A nanobody against bacterial tartronate semialdehyde reductase

A tyrosine was the lone aromatic residue of this site on tartronate semialdehyde reductase. It lay in a loop beside strands bearing valine, isoleucine and leucine, with several aspartates around the edges. The binder was a nanobody, numbered here sequentially along its chain. All structures and binding outcomes came from prediction, and none was measured.

Target sequence: MTIKVGFIGLGIMGKPMSKNLLKAGYSLVVSDRNPEAIADVIAAGAETATTPKAIAEQCDVIITMLPNSPHVKEVALGENGIIEGAKPGTVVIDMSSIAPLASREISEALKAKGIDMLDAPVSGGEPKAIDGTPVGDGRRR

Starting nanobody: DVQLVESGGGLVQPGGSLRLSCAASESIFSGNFMAWYRQGPGEQRELVAVISPEGGAYYADSVKGRFTISRDNAKNMVYLLMSNLRPEDTAVYYCNRIKGDPWGQGTQVTVSS

In the starting model, the binder's CDR1 residue Phe33 rested on the target's Val5, Tyr26, Val61 and Ile93. CDR2 reached from target Tyr26 to Leu118, helped by the framework residue Leu47, while CDR3 covered target Val61, Val91 and the loops around Asp60 and Thr90. Each variant was made from the best design so far and compared with it.

The first substitution was Tyr58 to Phe in CDR2, where the tyrosine had lain against the target's Ile93, Met95, Leu118 and Ala120. The variant outperformed the starting design in silico and became the best design so far. The phenylalanine kept Ile93, Met95 and Leu118 and exchanged Ala120 for Ile130. These neighbours are all nonpolar, so the ring probably fitted better without a hydroxyl that needed water or a hydrogen-bonding partner.

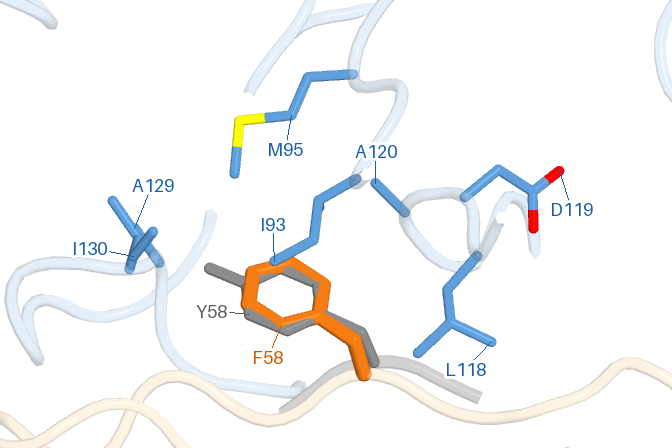
Tyr58 to Phe near target Ile93, Met95, Leu118 and Ile130, with the old side chain in gray, the new one in orange and target residues in blue. Dashes in these pictures mark polar contacts in a single prediction; the text goes by what most predictions agree on, which may be fewer bonds.

The next variant combined Gly31 to Arg in CDR1 with Val50 to Gln and Tyr59 to Trp in CDR2. Gly31 had only grazed the target's first three residues, Val50 had sat against target Leu118, and Tyr59 had brushed Leu118 and Asp119. Together the substitutions were predicted to destabilize the complex severely. No reliable binding mode emerged. All three added bulk, and glutamine brought a polar group to a hydrophobic contact, but their effects could not be separated.

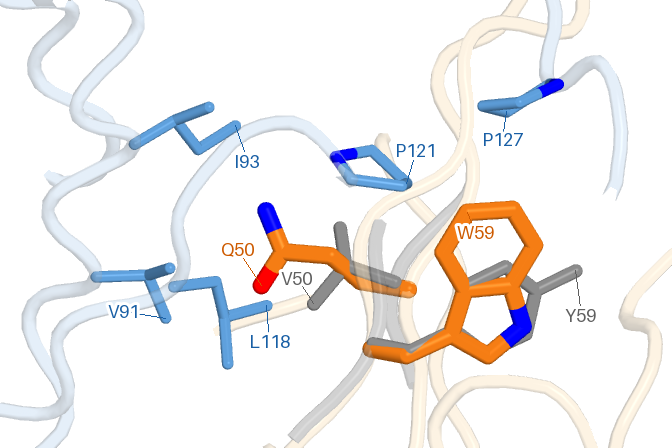
Val50 to Gln and Tyr59 to Trp, superimposed on the earlier design, with target Val91, Ile93, Leu118 and Pro121.

Phe58 to Gln replaced the ring that touched the target's Ile93, Met95, Leu118 and Ile130. This variant underperformed in silico, and Phe58 stayed. The glutamine reached only Ile93 and Ala120, and binder Lys99 lost its hydrogen bond to target Thr90, although binder Lys64 gained one to the backbone of target Asp119. A flexible amide was probably a poorer cover for this greasy patch than a phenyl ring.

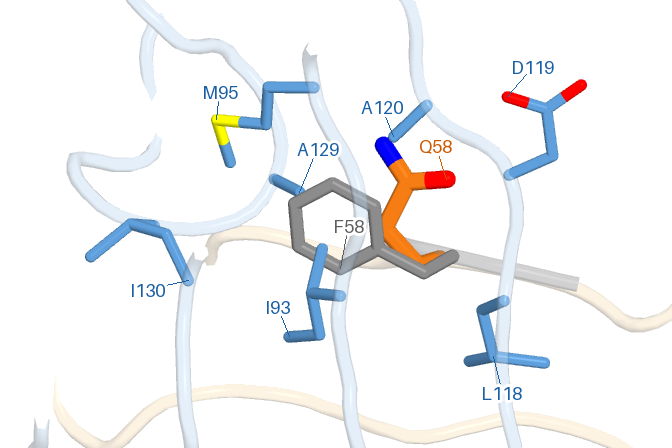
Phe58 to Gln with target Ile93, Met95, Leu118, Ala120 and Ile130.

Val50 to Tyr was then tried alone, at the binder's contact with target Leu118. The variant fell far behind in silico, and the model could not place it with confidence. Together with the earlier glutamine-containing variant, this suggested that there was little room for more than a compact side chain at position 50.

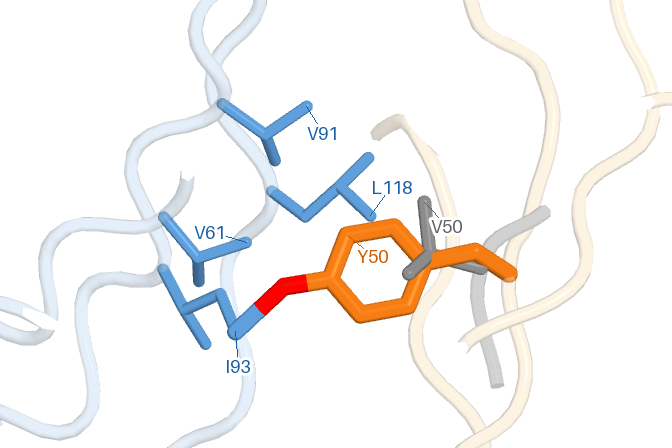
Val50 to Tyr with target Val61, Val91, Ile93 and Leu118.

In CDR3, Lys99 to Phe changed a residue that had lain along the target's Asp60, Lys87, Gly89 and Thr90, forming a salt bridge with Asp60 and a hydrogen bond to Thr90. The predicted result was a much less stable complex. There was no dependable model to inspect, but a phenyl ring can make neither polar interaction, which was a likely cause.

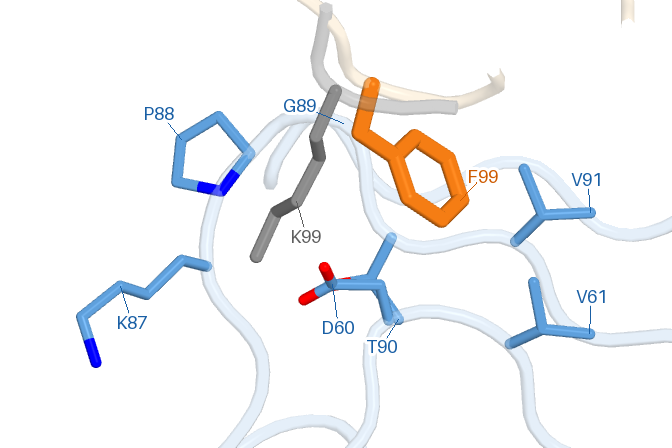
Lys99 to Phe, superimposed on the earlier design, with target Asp60, Lys87, Gly89 and Thr90.

Next door, Ile98 to Tyr altered the binder's contact with target Asp60, Val61 and Val91. It too underperformed by a wide margin in silico, and its position on the target was left uncertain. The space against the two valines may have suited a branched aliphatic side chain and been too tight for a phenol ring.

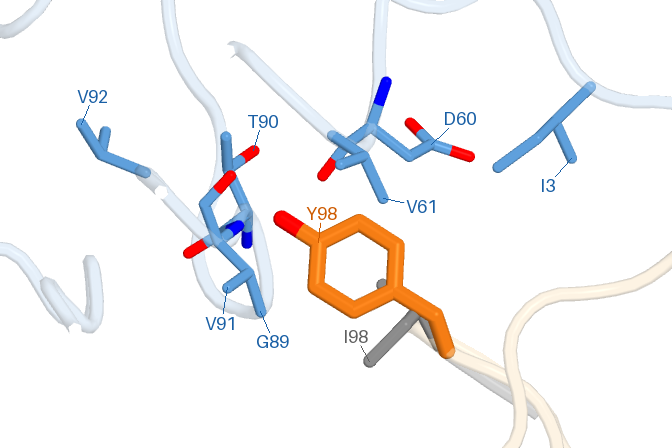
Ile98 to Tyr, superimposed on the earlier design, with target Asp60, Val61 and Val91.

Gly31 to Ser added a small side chain where CDR1 had skimmed the target's Met1, Thr2 and Ile3. Predicted stability was essentially unchanged, and the glycine was retained. The serine only brushed Met1 and Ile3, and a few contacts came and went elsewhere. Position 31 seemed peripheral enough to accept a small residue without profiting from it.

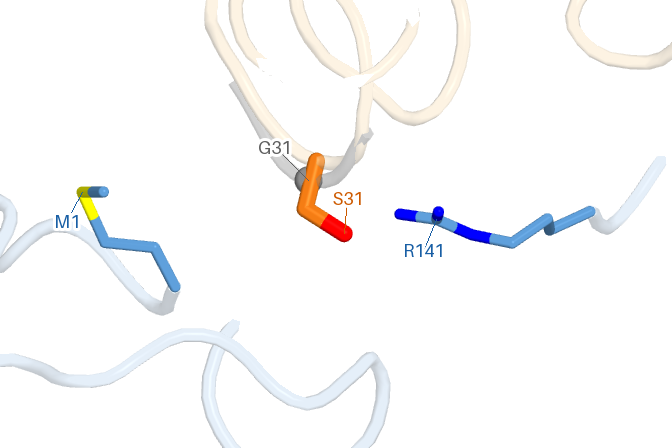
Gly31 to Ser with target Met1 and Arg141.

Lys99 to Asn put a short, neutral amide in place of the lysine that bonded to target Asp60 and Thr90. The substitution was predicted to destabilize the complex greatly. The nanobody shifted, and the asparagine made only glancing contact with Asp60. Polarity alone appeared insufficient without the lysine's reach and charge.

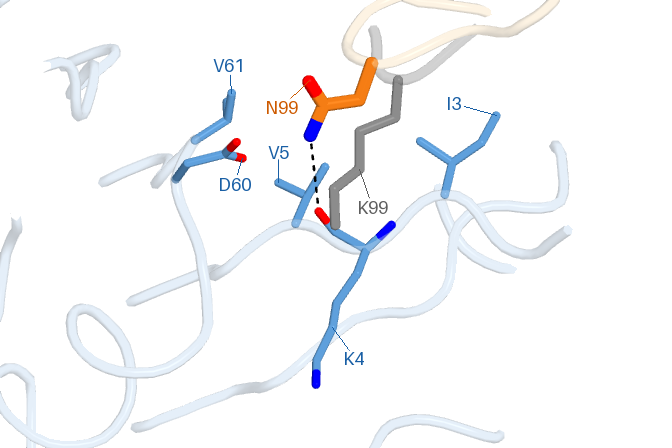
Lys99 to Asn in superimposed models, with target Ile3, Val5, Asp60 and Val61.

Another variant carried Phe33 to Tyr, Glu54 to Asn and Phe58 to Ile. In the best design so far, Phe33 touched target Ile3, Tyr26, Val61, Ile93 and Ile130, CDR2's Glu54 touched Tyr26 and Asp131, and Phe58 covered Ile93, Met95, Leu118 and Ile130. The combination did far worse in silico. Tyr33 lost Ile93 and Ile130, Ile58 lost Met95 and Ile130 while gaining Ala120, and binder Ser52 and Pro53 also gave up contacts. Asn54 made a hydrogen bond to the backbone of target Asp131. Thinner hydrophobic packing may have outweighed the new polar contacts, though no single substitution could be blamed.

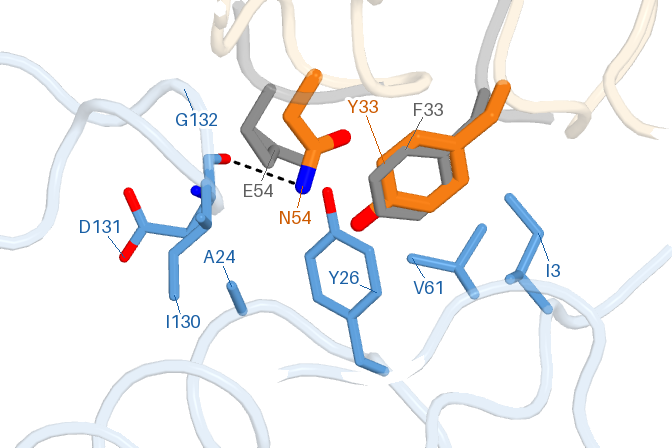
Phe33 to Tyr and Glu54 to Asn with target Ile3, Tyr26, Val61, Ile130 and Asp131.

Phe33 to Leu removed the ring from among the target's Ile3, Tyr26, Val61, Ile93 and Ile130. The variant was about level with the best design so far in silico and was not adopted. It docked differently, however, with Leu33 against target Leu21 and its backbone hydrogen-bonded to Tyr26. The tie therefore did not show that leucine could fill the phenylalanine's original place.

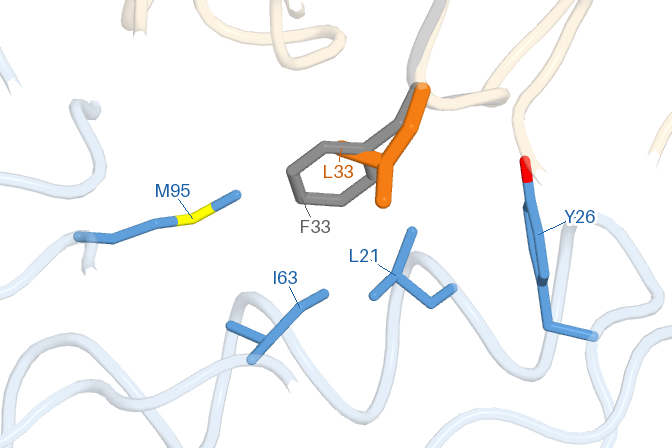
Phe33 to Leu in superimposed models, with target Leu21, Tyr26, Ile63 and Met95.

Lys99 to Arg exchanged one basic residue for another at the salt bridge to target Asp60 and the hydrogen bond to Thr90. It was predicted to stabilize the complex, and the variant, carrying Phe58 and Arg99, became the best design so far. The arginine kept the salt bridge and the contacts with Lys87, Gly89 and Thr90, but now hydrogen-bonded to the backbone of Pro88. Binder Gly56 also gained a backbone hydrogen bond with target Ile130. The broad guanidinium group was probably better able to engage the carboxylate and the adjoining loop at once.

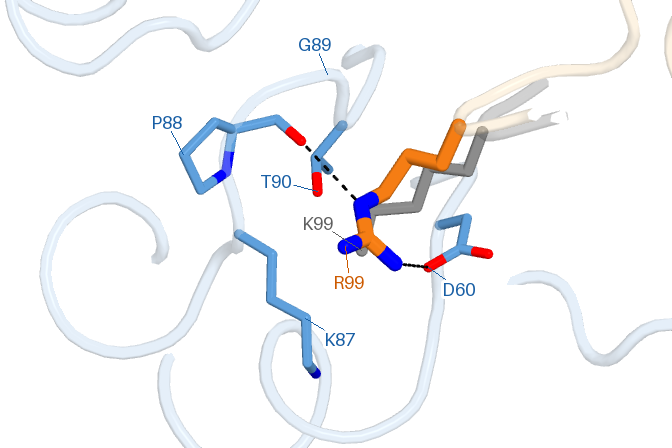
Lys99 to Arg with target Asp60, Lys87, Pro88, Gly89 and Thr90.

Phe33 to Val shortened the residue that, in this updated design, rested on target Val5, Tyr26 and Val61. The variant underperformed heavily in silico. Valine scarcely reached Ile3 and Val61, the nanobody moved, and CDR2 lost its hydrogen bonds to the backbone of target Ile130. Valine was probably too short to fill the ring's place, and it found no comparable alternative as leucine had.

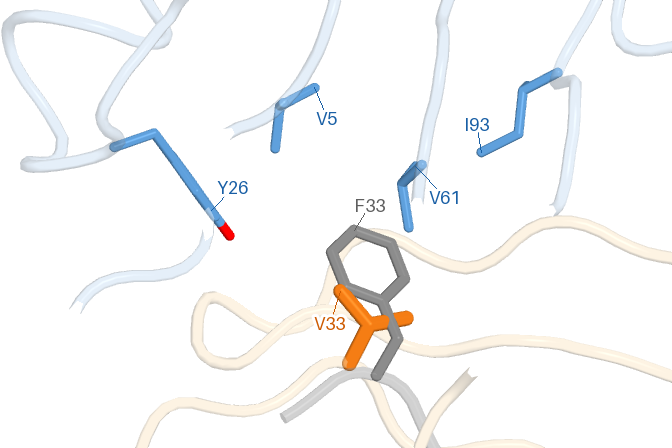
Phe33 to Val with target Val5, Tyr26, Val61 and Ile93.

Arg99 to Ile placed a branched hydrocarbon where the arginine had bonded to target Asp60 and the Pro88 backbone. A large loss of stability was predicted. The nanobody adopted another orientation, with Ile99 on the target's Ile3, Val5 and Tyr26, suggesting that the charged contact had helped hold CDR3 in place.

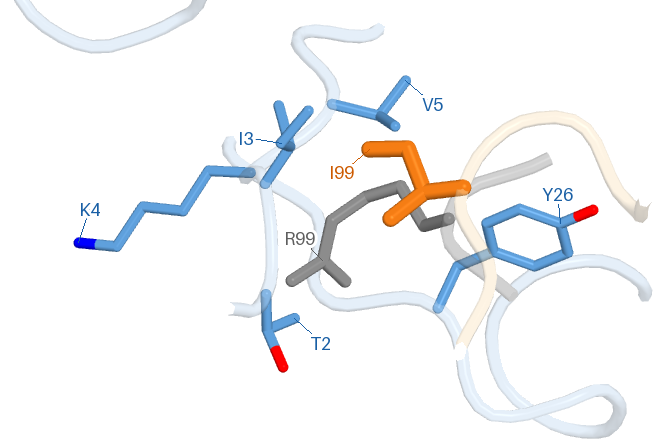
Arg99 to Ile in superimposed models, with target Ile3, Val5 and Tyr26.

Arg99 to Leu likewise changed the partner of target Asp60 and the loop from Lys87 to Thr90. This variant also trailed far behind in silico. In a shifted complex, the leucine settled on target Val61, while binder Phe33 left Val5 and Val61. New CDR2 contacts with target Asp119 and Pro121 apparently did not make up for this and the missing salt bridge.

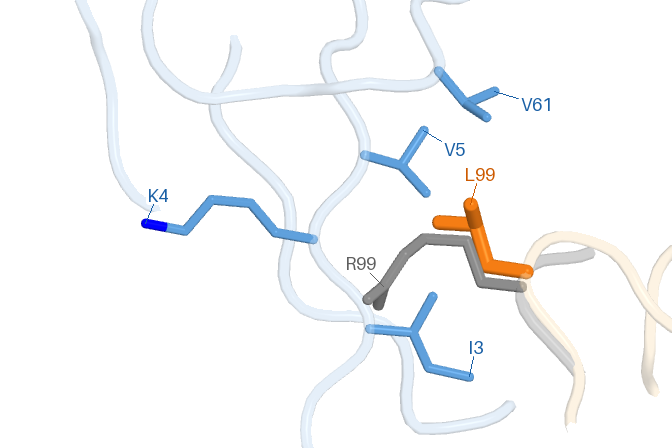
Arg99 to Leu in superimposed models, with target Ile3, Val5 and Val61.

Arg99 to Trp offered a large ring with a hydrogen-bond donor to the arginine's neighbours, target Asp60 and Lys87 to Thr90. It was predicted to destabilize the complex sharply. Although the nanobody shifted, the tryptophan lay against Cys59, Asp60, Lys87 and Gly89 and hydrogen-bonded to Thr90. That so much contact did not suffice pointed again to the positive charge.

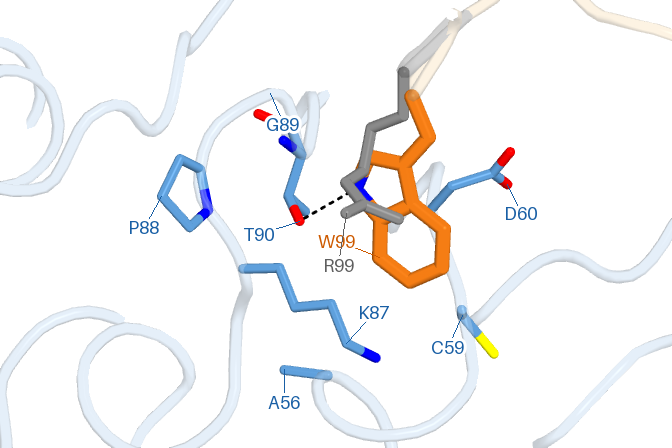
Arg99 to Trp with target Cys59, Asp60, Lys87, Gly89 and Thr90.

Gly31 to Ala, Ala57 to Phe and Ile98 to Arg were made together. Gly31 had grazed target Ile3, Ala57 in CDR2 had no consistent partner, and Ile98 had touched target Asp60, Val61 and Val91. The variant greatly underperformed in silico and gave no trustworthy complex. A long, charged side chain against the two valines was a plausible cause, but the other substitutions could not be excluded.

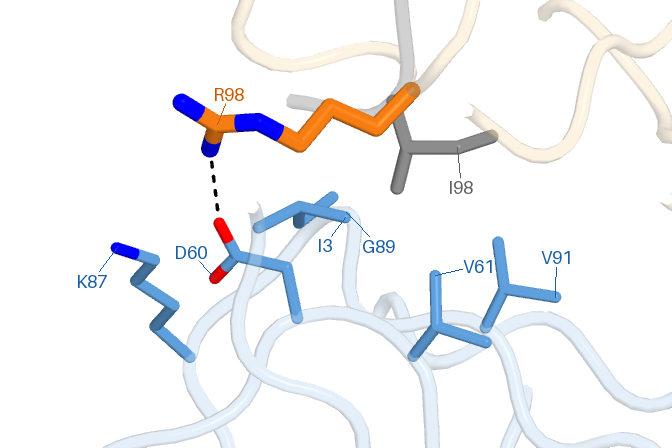
Ile98 to Arg with target Ile3, Asp60, Val61 and Val91.

A further variant joined Glu54 to Asp, Tyr59 to Pro and Ile98 to Val. Glu54 had touched target Tyr26 and Asp131, Tyr59 had brushed Leu118, and Ile98 had sat on Asp60, Val61 and Val91. This set outperformed the best design so far in silico, and all three were carried forward. Asp54 kept Tyr26 but no longer touched Asp131, while Pro59 and Val98 had the same partners as their predecessors. Binder Phe33 gained target Ile3 and Val50 gained Val91, whereas Phe58 lost Leu118 and Gly56 lost its hydrogen bond. Drawing an acid back from Asp131 may have eased repulsion, but the contacts did not clearly explain the gain or assign it to one substitution.

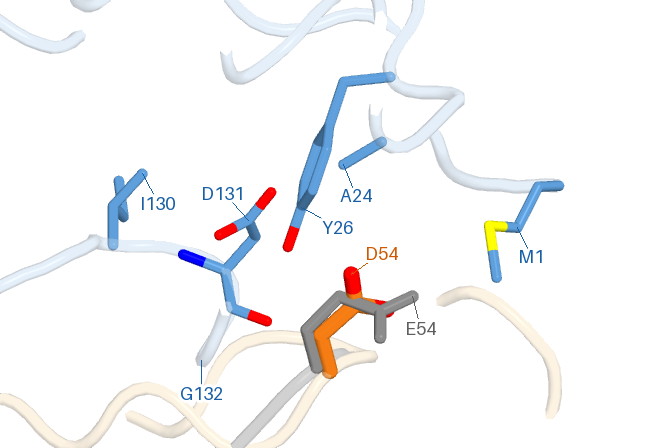
Glu54 to Asp with target Tyr26, Ile130, Asp131 and Gly132.

Phe33 to Ile, Pro59 to Ile and Arg99 to Gln were then combined. Phe33 had covered target Ile3, Val5, Tyr26 and Val61, Pro59 had lightly touched Leu118, and Arg99 had bonded to Asp60 and Pro88. The complex was predicted to be far less stable, and no convincing arrangement was found. Losing both the ring and the charge fitted earlier results, though neither was isolated here.

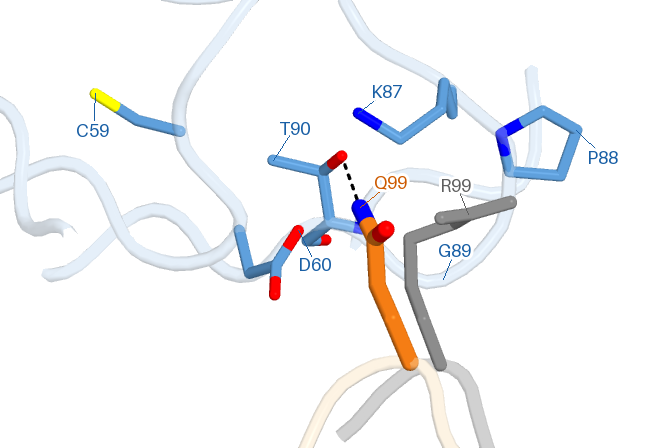
Arg99 to Gln with target Asp60, Lys87, Pro88, Gly89 and Thr90.

The best design overall carried Glu54 to Asp, Tyr58 to Phe, Tyr59 to Pro, Ile98 to Val and Lys99 to Arg. It far outperformed the starting nanobody in silico, and its interface was modelled with confidence.

Final nanobody: DVQLVESGGGLVQPGGSLRLSCAASESIFSGNFMAWYRQGPGEQRELVAVISPDGGAFPADSVKGRFTISRDNAKNMVYLLMSNLRPEDTAVYYCNRVRGDPWGQGTQVTVSS

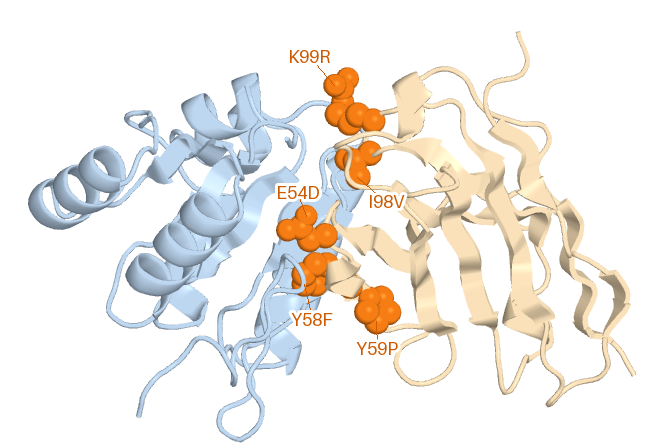
The final complex, with the target in pale blue, the binder in pale orange and side chains that differ from the start as orange spheres.

For this target, the predictions favored a hydrophobic interface with a positive charge at its edge. Binder position 99 needed a long, basic side chain for target Asp60, preferably arginine, which also bonded to the Pro88 backbone. Phenylalanine was favored at 58, against target Ile93 and Ile130, and was the best-supported residue at 33, against Ile3, Val5, Tyr26 and Val61. Compact aliphatic residues suited positions 50 and 98, which with Leu47 covered the target's Val61, Val91 and Leu118. Asp54 and Pro59 were supported only as a set with Val98. The changes to avoid, by these predictions, were an uncharged residue at 99, a bulky ring at 50 or 98, a polar amide at 58 and a side chain as short as valine at 33.